Nanobody recognition of a carboxypeptidase regulatory-like domain

The target, a carboxypeptidase regulatory-like domain-containing protein from Actinomycetota: MKRFLPVLLLVPLLLAACGDDGSGADADSGVRGVVLLGPQCPVVQEASPCPDEPMPGVEVRALRDGSVVGRDRTDAVGRFEIALAPGTYVLQAIVGTDGPPPTAKPVNAIVLEGSFTDVTVPVDSGIR

The starting nanobody: QVQLVESGGGLVQPGRSLRLSCAASGYTFSFRLMAWYRQAPGKQRELVASINSIGNTYYADSVKGRFTISRDNGKNTVYLQMNSLKPEDTAVYYCNVVGGDYWGQGTQVTVSS

Predicted structure:
């Protein structure tokens, strides 16, 4: 009686399949963007521009149904990227205190299959 | 355009500290995202640390925990405190506004025994 155990010969296939798909590349959807602090001046003059300022080192959380399902920390230029499955999310920049500025309101984001949704996450400086 | 002058570099032994200063002039320094960069011979300039107007900071992984960026808006000055220096930190150090096109002379840091 010959039992073919070529199934154990498929063990080399399992070794070939293990970890070679570059699992980070499978995250092909999510949100990306920038955290901006503004306004920076009470009055903007043409000779004295006062653009919104990137916020490096800020945690951004993605929430679904009130639960944190993803996060990133902004880079040197205030940019972040969170890999997320398609769906609807709320983004929250964590900027410290609950009361006085700077403050961040939640930002809604819709994630589509196979792409990153570009967002701007504003943080209110409190300057008027 | 913002004008920037780096200082505080030198030759030091591994494990020692240096404090770099960046004196800035021009309009709106107090509202600009500032960064320290470095360029080793034969390498591209790389960002080391950044700091915004209200003190939010970022550090490259290679310096995190050893370097501290800070600013004094009243003096229009940005600092880089460099602790536990390694030979790999040898470079010319530059400060700039993030996205700025002007580069100063920089300040040389050399870490060697």
């Amino acid at each position: 009686m010959k039992r073919f155990l070529p199934v154990l010969l498929l063990v080399p296939l399992l070794l070939a399949a293990c970890g070679d798909d570059g699992s980070g590349a499978d995250a092909d959807s999510g949100v990306r963007g920038v955290v901006l602090l503004g306004p920076q001046c009470p009055v903007v003059q043409e000779a004295s521009p006062c653009p919104d300022e990137p916020m490096p080192g800020v945690e951004v959380r993605a929430l679904r149904d009130g639960s944190v399902v993803g996060r990133d920390r902004t880079d040197a230029v205030g940019r972040f990227e969170i890999a997320l499955a398609p769906g609807t999310y709320v983004l929250q920049a964590i900027v410290g205190t609950d009361g006085p500025p700077p403050t961040a309101k939640p930002v809604n984001a819709i994630v589509l299959e196979g792409s990153f949704t570009d967002v701007t996450v504003p943080v209110d400086s409190g300057i008027r | 355009q913002v004008q920037l002058v780096e200082s505080g570099g030198g030759l030091v032994q591994p494990g020692r500290s240096l404090r770099l200063s960046c004196a800035a002039s021009g309009y709106t320094f107090s509202f600009r995202l500032m960064a320290w960069y470095r360029q080793a011979p034969g390498k591209q300039r790389e960002l080391v640390a950044s700091i915004n107007s209200i003190g939010n900071t970022y550090y490259a992984d290679s310096v995190k925990g050893r370097f501290t960026i800070s600013r004094d808006n009243g003096k229009n000055t940005v600092y880089l405190q460099m602790n536990s220096l390694k030979p790999e930190d040898t470079a010319v150090y530059y400060c700039n506004v993030v996205g700025g096109d002007y580069w100063g002379q920089g300040t040389q840091v050399t870490v060697s025994s």

The site combined target strand residues L37, G57, V58, T74 and D75 with loop residues Q40, E53 to P56, A76, V77, V95 and P102. The nanobody met it mainly through CDR1 and CDR2. Numbering is sequential along each chain, with no antibody scheme applied. All structures were modelled, and every effect on binding was predicted from them rather than measured. Each round altered the parent, meaning the best design up to that point.

Round 1. Relative to the parent, L33→Y in CDR1 was predicted to strongly disfavor complex formation. The leucine had rested against target P54 and P56, while its backbone hydrogen-bonded to target E53. The tyrosine variant could not be placed reliably, perhaps because its ring needed more room than the prolines allowed.

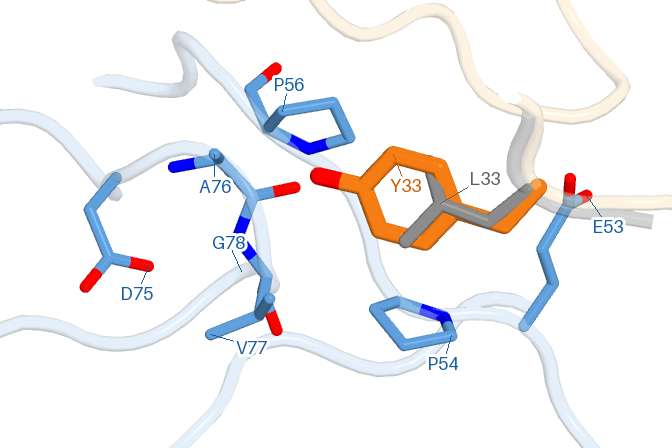
L33→Y overlaid on the parent's pose near target E53, P54 and P56, with the old side chain gray, the new one orange and target residues blue. Dashes in these pictures mark polar contacts in a single prediction; the description keeps to bonds found in a majority of the models.

Round 2. Once L33→W was introduced, the nanobody became a much weaker binder in the model. Tryptophan offered ample nonpolar surface for target P54 and P56, yet no dependable binding mode emerged. Shape apparently mattered more here than hydrophobic area.

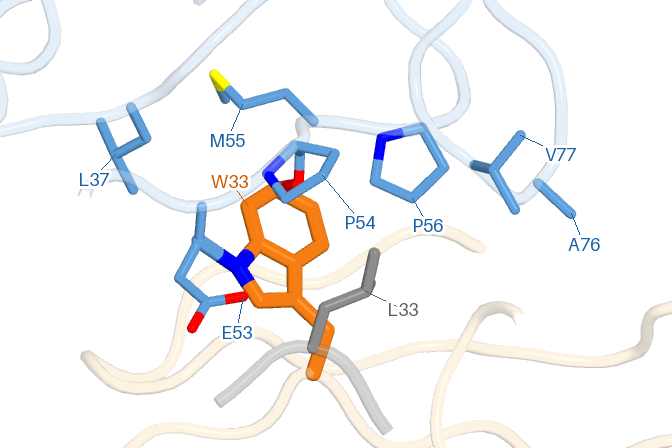
L33→W beside target P54, M55 and P56.

Round 3. The predicted affinity of the N56→I variant, altered in CDR2, was far below the parent's. The asparagine had lain against target P56, and the complex with isoleucine was too uncertain to interpret. Isoleucine branches at its β-carbon, which may have put bulk too near the backbone.

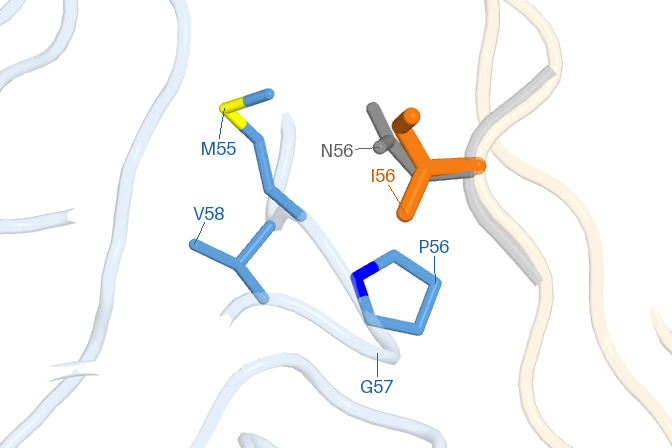
N56→I overlaid on the parent's pose near target M55, P56 and V58.

Round 4. With N56→T, computed binding went down sharply. Threonine kept a polar group beside target P56, but the variant's placement was again unresolved. Lost polarity alone was therefore an unlikely explanation for both results, and the shared β-branch a plausible one.

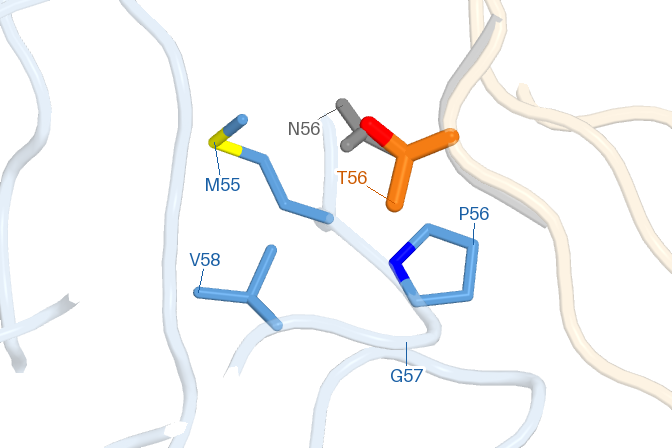
N56→T overlaid on the parent's pose near target M55, P56 and V58.

Round 5. F31→D in CDR1 seemed, in the prediction, to disfavor complex formation. The phenyl ring had covered target Q40 and C41, whereas aspartate yielded no trustworthy arrangement. A small, charged group that is costly to strip of water probably suited this uncharged patch poorly.

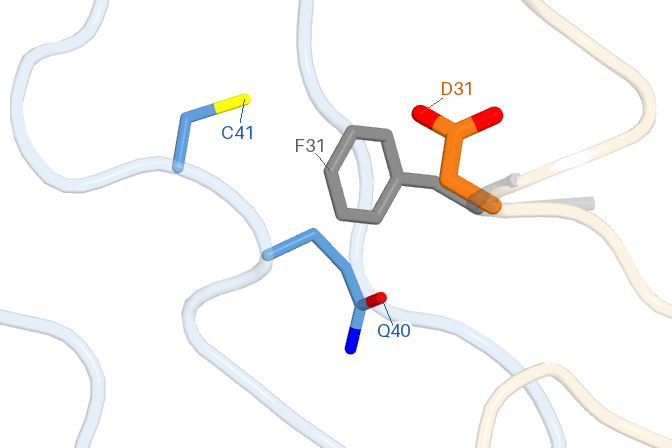
F31→D beside target Q40 and C41.

Round 6. With L33→F in place, the nanobody was expected to be a far weaker binder. Phenylalanine left the complex poorly defined, as tyrosine and tryptophan had. Since it lacks their polar groups, aromatic bulk was the likeliest obstacle to reproducing leucine's fit against target P54 and P56.

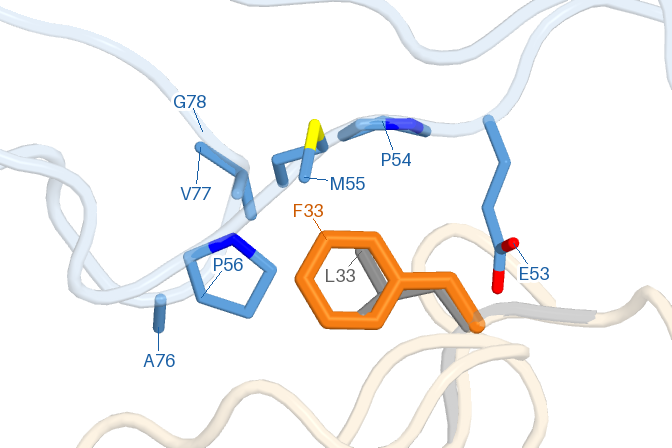
L33→F overlaid on the parent's pose near target P54, P56 and A76.

Round 7. The T57→I variant, altered in CDR2, had a higher predicted affinity than the parent. Both side chains only grazed target P56 and G57, so the contacts did not explain the gain. Isoleucine may have suited the local structure of the nanobody itself. This variant became the parent.

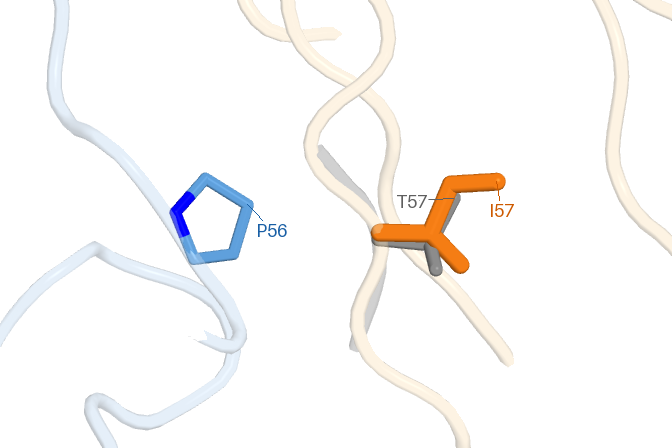
T57→I beside target P56.

Round 8. Modelled binding went down with I57→E. Glutamate made the same marginal contact with target P56 and G57, leaving the cause unclear. Together with round 7, this suggested a preference for a nonpolar residue at this edge of the interface, and I57 was retained.

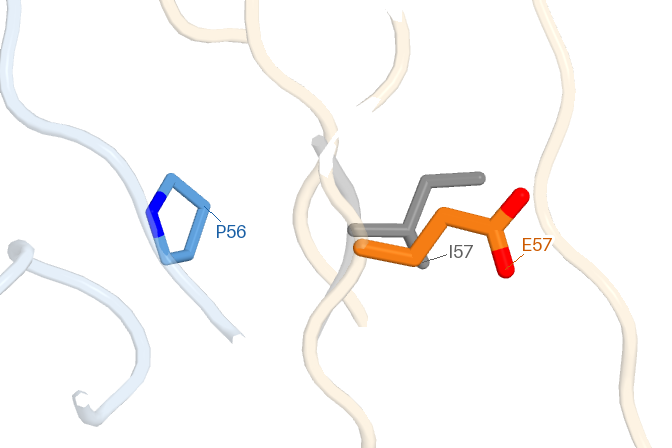
I57→E beside target P56.

Round 9. F31→D, now made alongside I57, was predicted to disfavor complex formation relative to the parent. This time the complex could be interpreted: phenylalanine's packing on target Q40 and C41 gave way to glancing contact with Q40 and E53. The aspartate also brought a negative charge near that glutamate, which may have added repulsion.

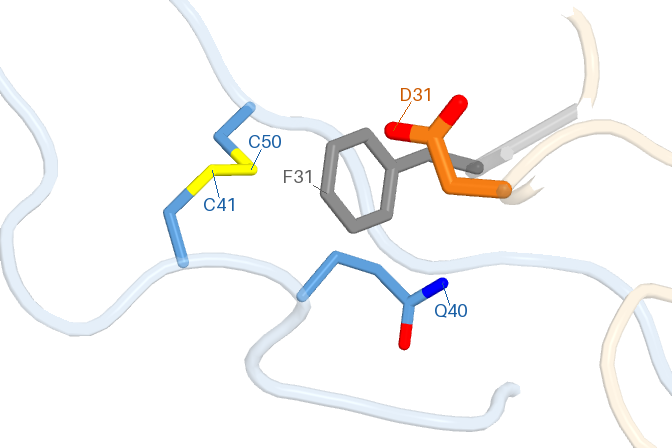
F31→D beside target Q40, C41 and C50.

Round 10. After Y58→Q in CDR2, the nanobody became a much weaker binder by prediction. Tyrosine had lain against target D75 and A76, and no convincing complex formed without it. A flexible amide presumably could not replace the broad, rigid face of the ring.

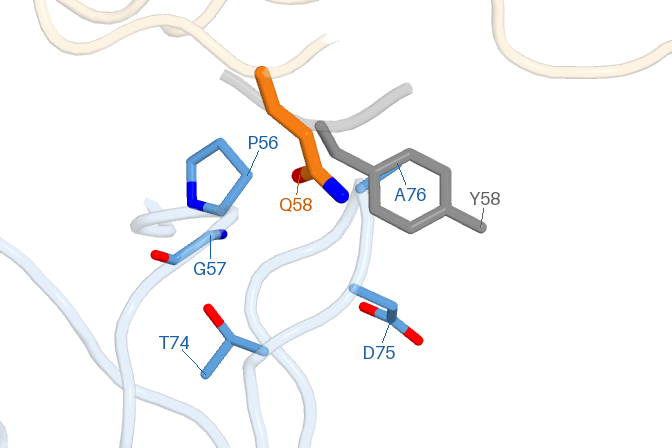
Y58→Q beside target T74, D75 and A76.

Round 11. The computed affinity of the I54→V variant, altered in CDR2, was much lower than the parent's. In the parent, isoleucine reached both L37 and P102 of the target, while the valine variant had no well-defined position. Valine is just one methylene shorter, which suggested that this hydrophobic contact depended closely on reach.

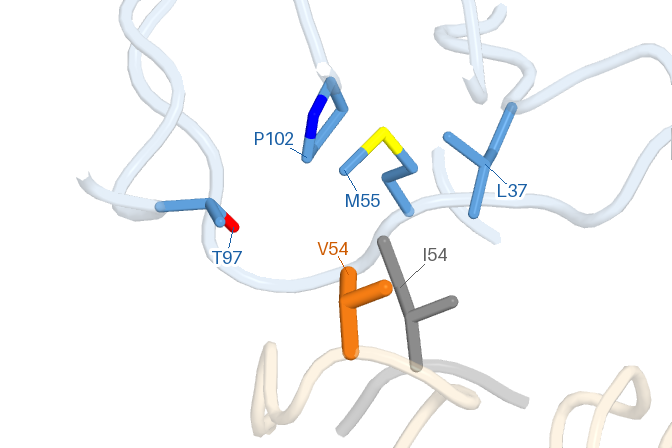
I54→V beside target L37 and P102.

Round 12. Predicted binding fell steeply with S50→I in CDR2. Serine had sat against target A76 and hydrogen-bonded to its backbone. Isoleucine removed the hydroxyl and added bulk, and either change could explain why the variant could not be placed with confidence.

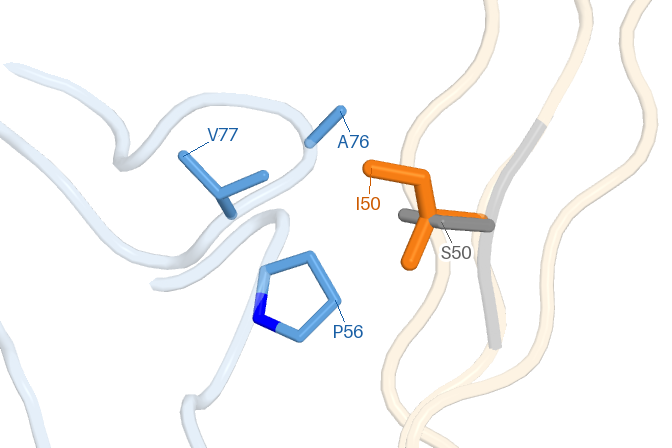
S50→I overlaid on the parent's pose near target P56, A76 and V77.

Round 13. Compared with the parent, R32→H in CDR1 appeared to disfavor complex formation in the model. Arginine had only brushed target E53, and the histidine complex was uncertain, so contacts offered little explanation. Histidine is shorter and mostly neutral, and may have lost a longer-range attraction to the glutamate.

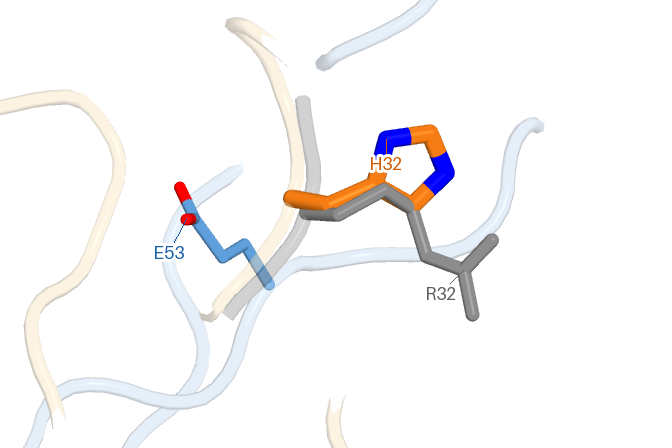
R32→H beside target E53.

Round 14. Once F31→P was introduced, the nanobody became a tighter predicted binder. Proline kept the packing on target Q40 but gave up C41, so added contact was not the reason. Its ring restricts the backbone and may have steadied CDR1, while supplying a nonpolar surface that aspartate lacked. The new parent carried both P31 and I57.

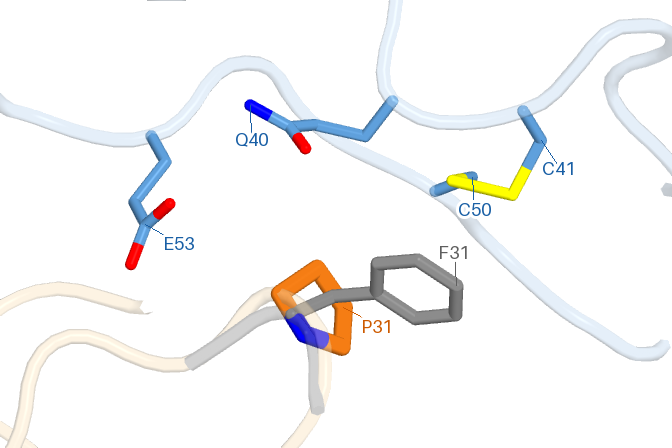
F31→P beside target Q40, C41 and E53.

Round 15. The L33→Y variant of this parent had a far lower expected affinity. Leucine had still packed against target P54 and P56, although its backbone hydrogen bond to E53 was absent in this parent. Tyrosine again gave no reliable complex, so the changes at binder positions 31 and 57 had apparently not made room for an aromatic ring.

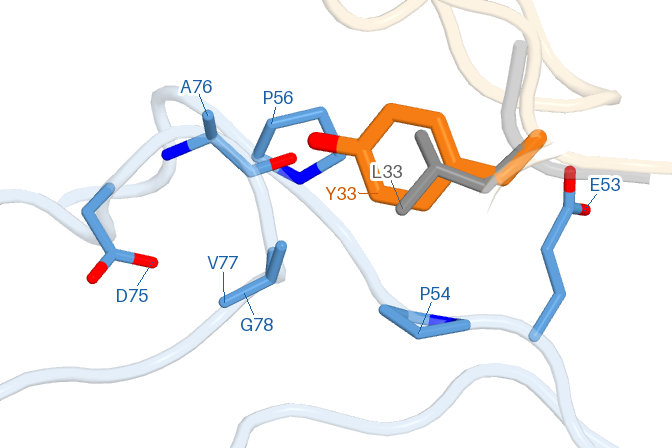
L33→Y overlaid on the parent's pose near target E53, P54 and P56.

Round 16. With R32→K, predicted binding stayed about where it was. Lysine, like arginine, made only light contact with target E53. Set beside the histidine result, this suggested that a long, positively charged side chain sufficed. The parent kept R32.

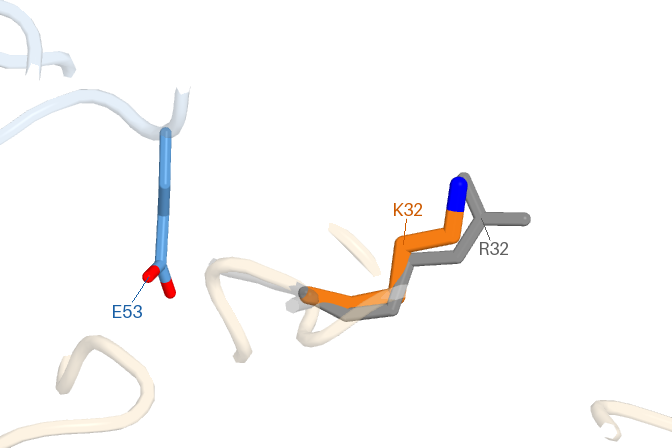
R32→K beside target E53.

Round 17. Relative to the parent, N56→F was predicted to strongly favor complex formation. Asparagine had packed only on target P56, whereas phenylalanine also reached M55, V58 and V95. Unlike isoleucine and threonine, tested on an earlier parent, it is unbranched at the β-carbon, which probably let it extend into this hydrophobic patch. Binder N52 lost its hydrogen bond to the backbone of target P54, a cost the new packing seemingly outweighed. The substitution was kept.

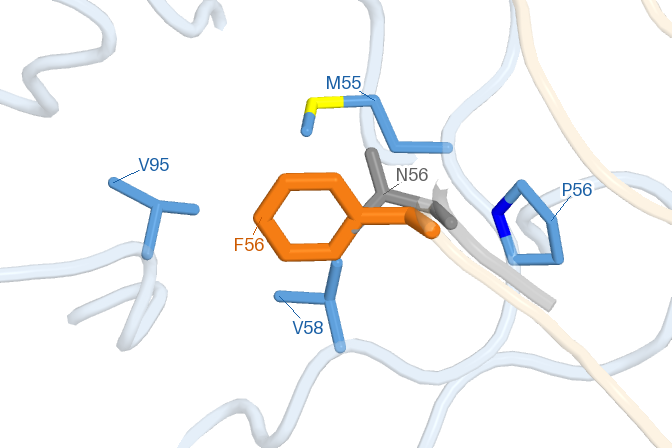
N56→F beside target M55, P56, V58 and V95.

The best design combined F31→P, N56→F and T57→I. Its interface was modelled with confidence, and its predicted binding was far stronger than that of the starting nanobody.

Its sequence: QVQLVESGGGLVQPGRSLRLSCAASGYTFSPRLMAWYRQAPGKQRELVASINSIGFIYYADSVKGRFTISRDNGKNTVYLQMNSLKPEDTAVYYCNVVGGDYWGQGTQVTVSS

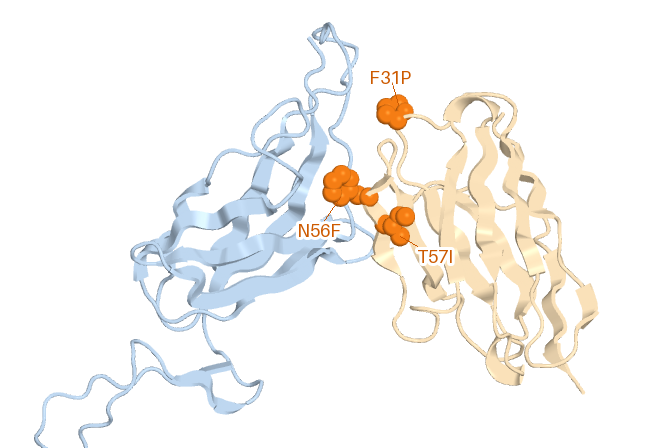
The final complex, with the target pale blue, the nanobody pale orange and the side chains that differ from the start as orange spheres.

The predictions favored a binder that covered this target's nonpolar patches with closely matched shapes, chiefly from CDR2. Binder position 56 did best with phenylalanine against target M55, P56, V58 and V95. Position 54 favored isoleucine for target L37 and P102, position 58 tyrosine for D75 and A76, and position 33 leucine for P54 and P56. Binder L47 and V98 added packing on target A76 and V77, respectively, but were never varied.

Polar anchoring came from binder S50, bonded to the backbone of target A76, and from binder S53 and the L33 backbone, both bonded to target E53. Toward the rim, the models preferred proline at binder position 31, arginine or lysine at 32, and isoleucine at 57. They disfavored aromatic rings at 33, β-branched residues at 56, valine at 54, glutamine at 58, isoleucine at 50, histidine at 32, and the acidic residues tried at 31 and 57.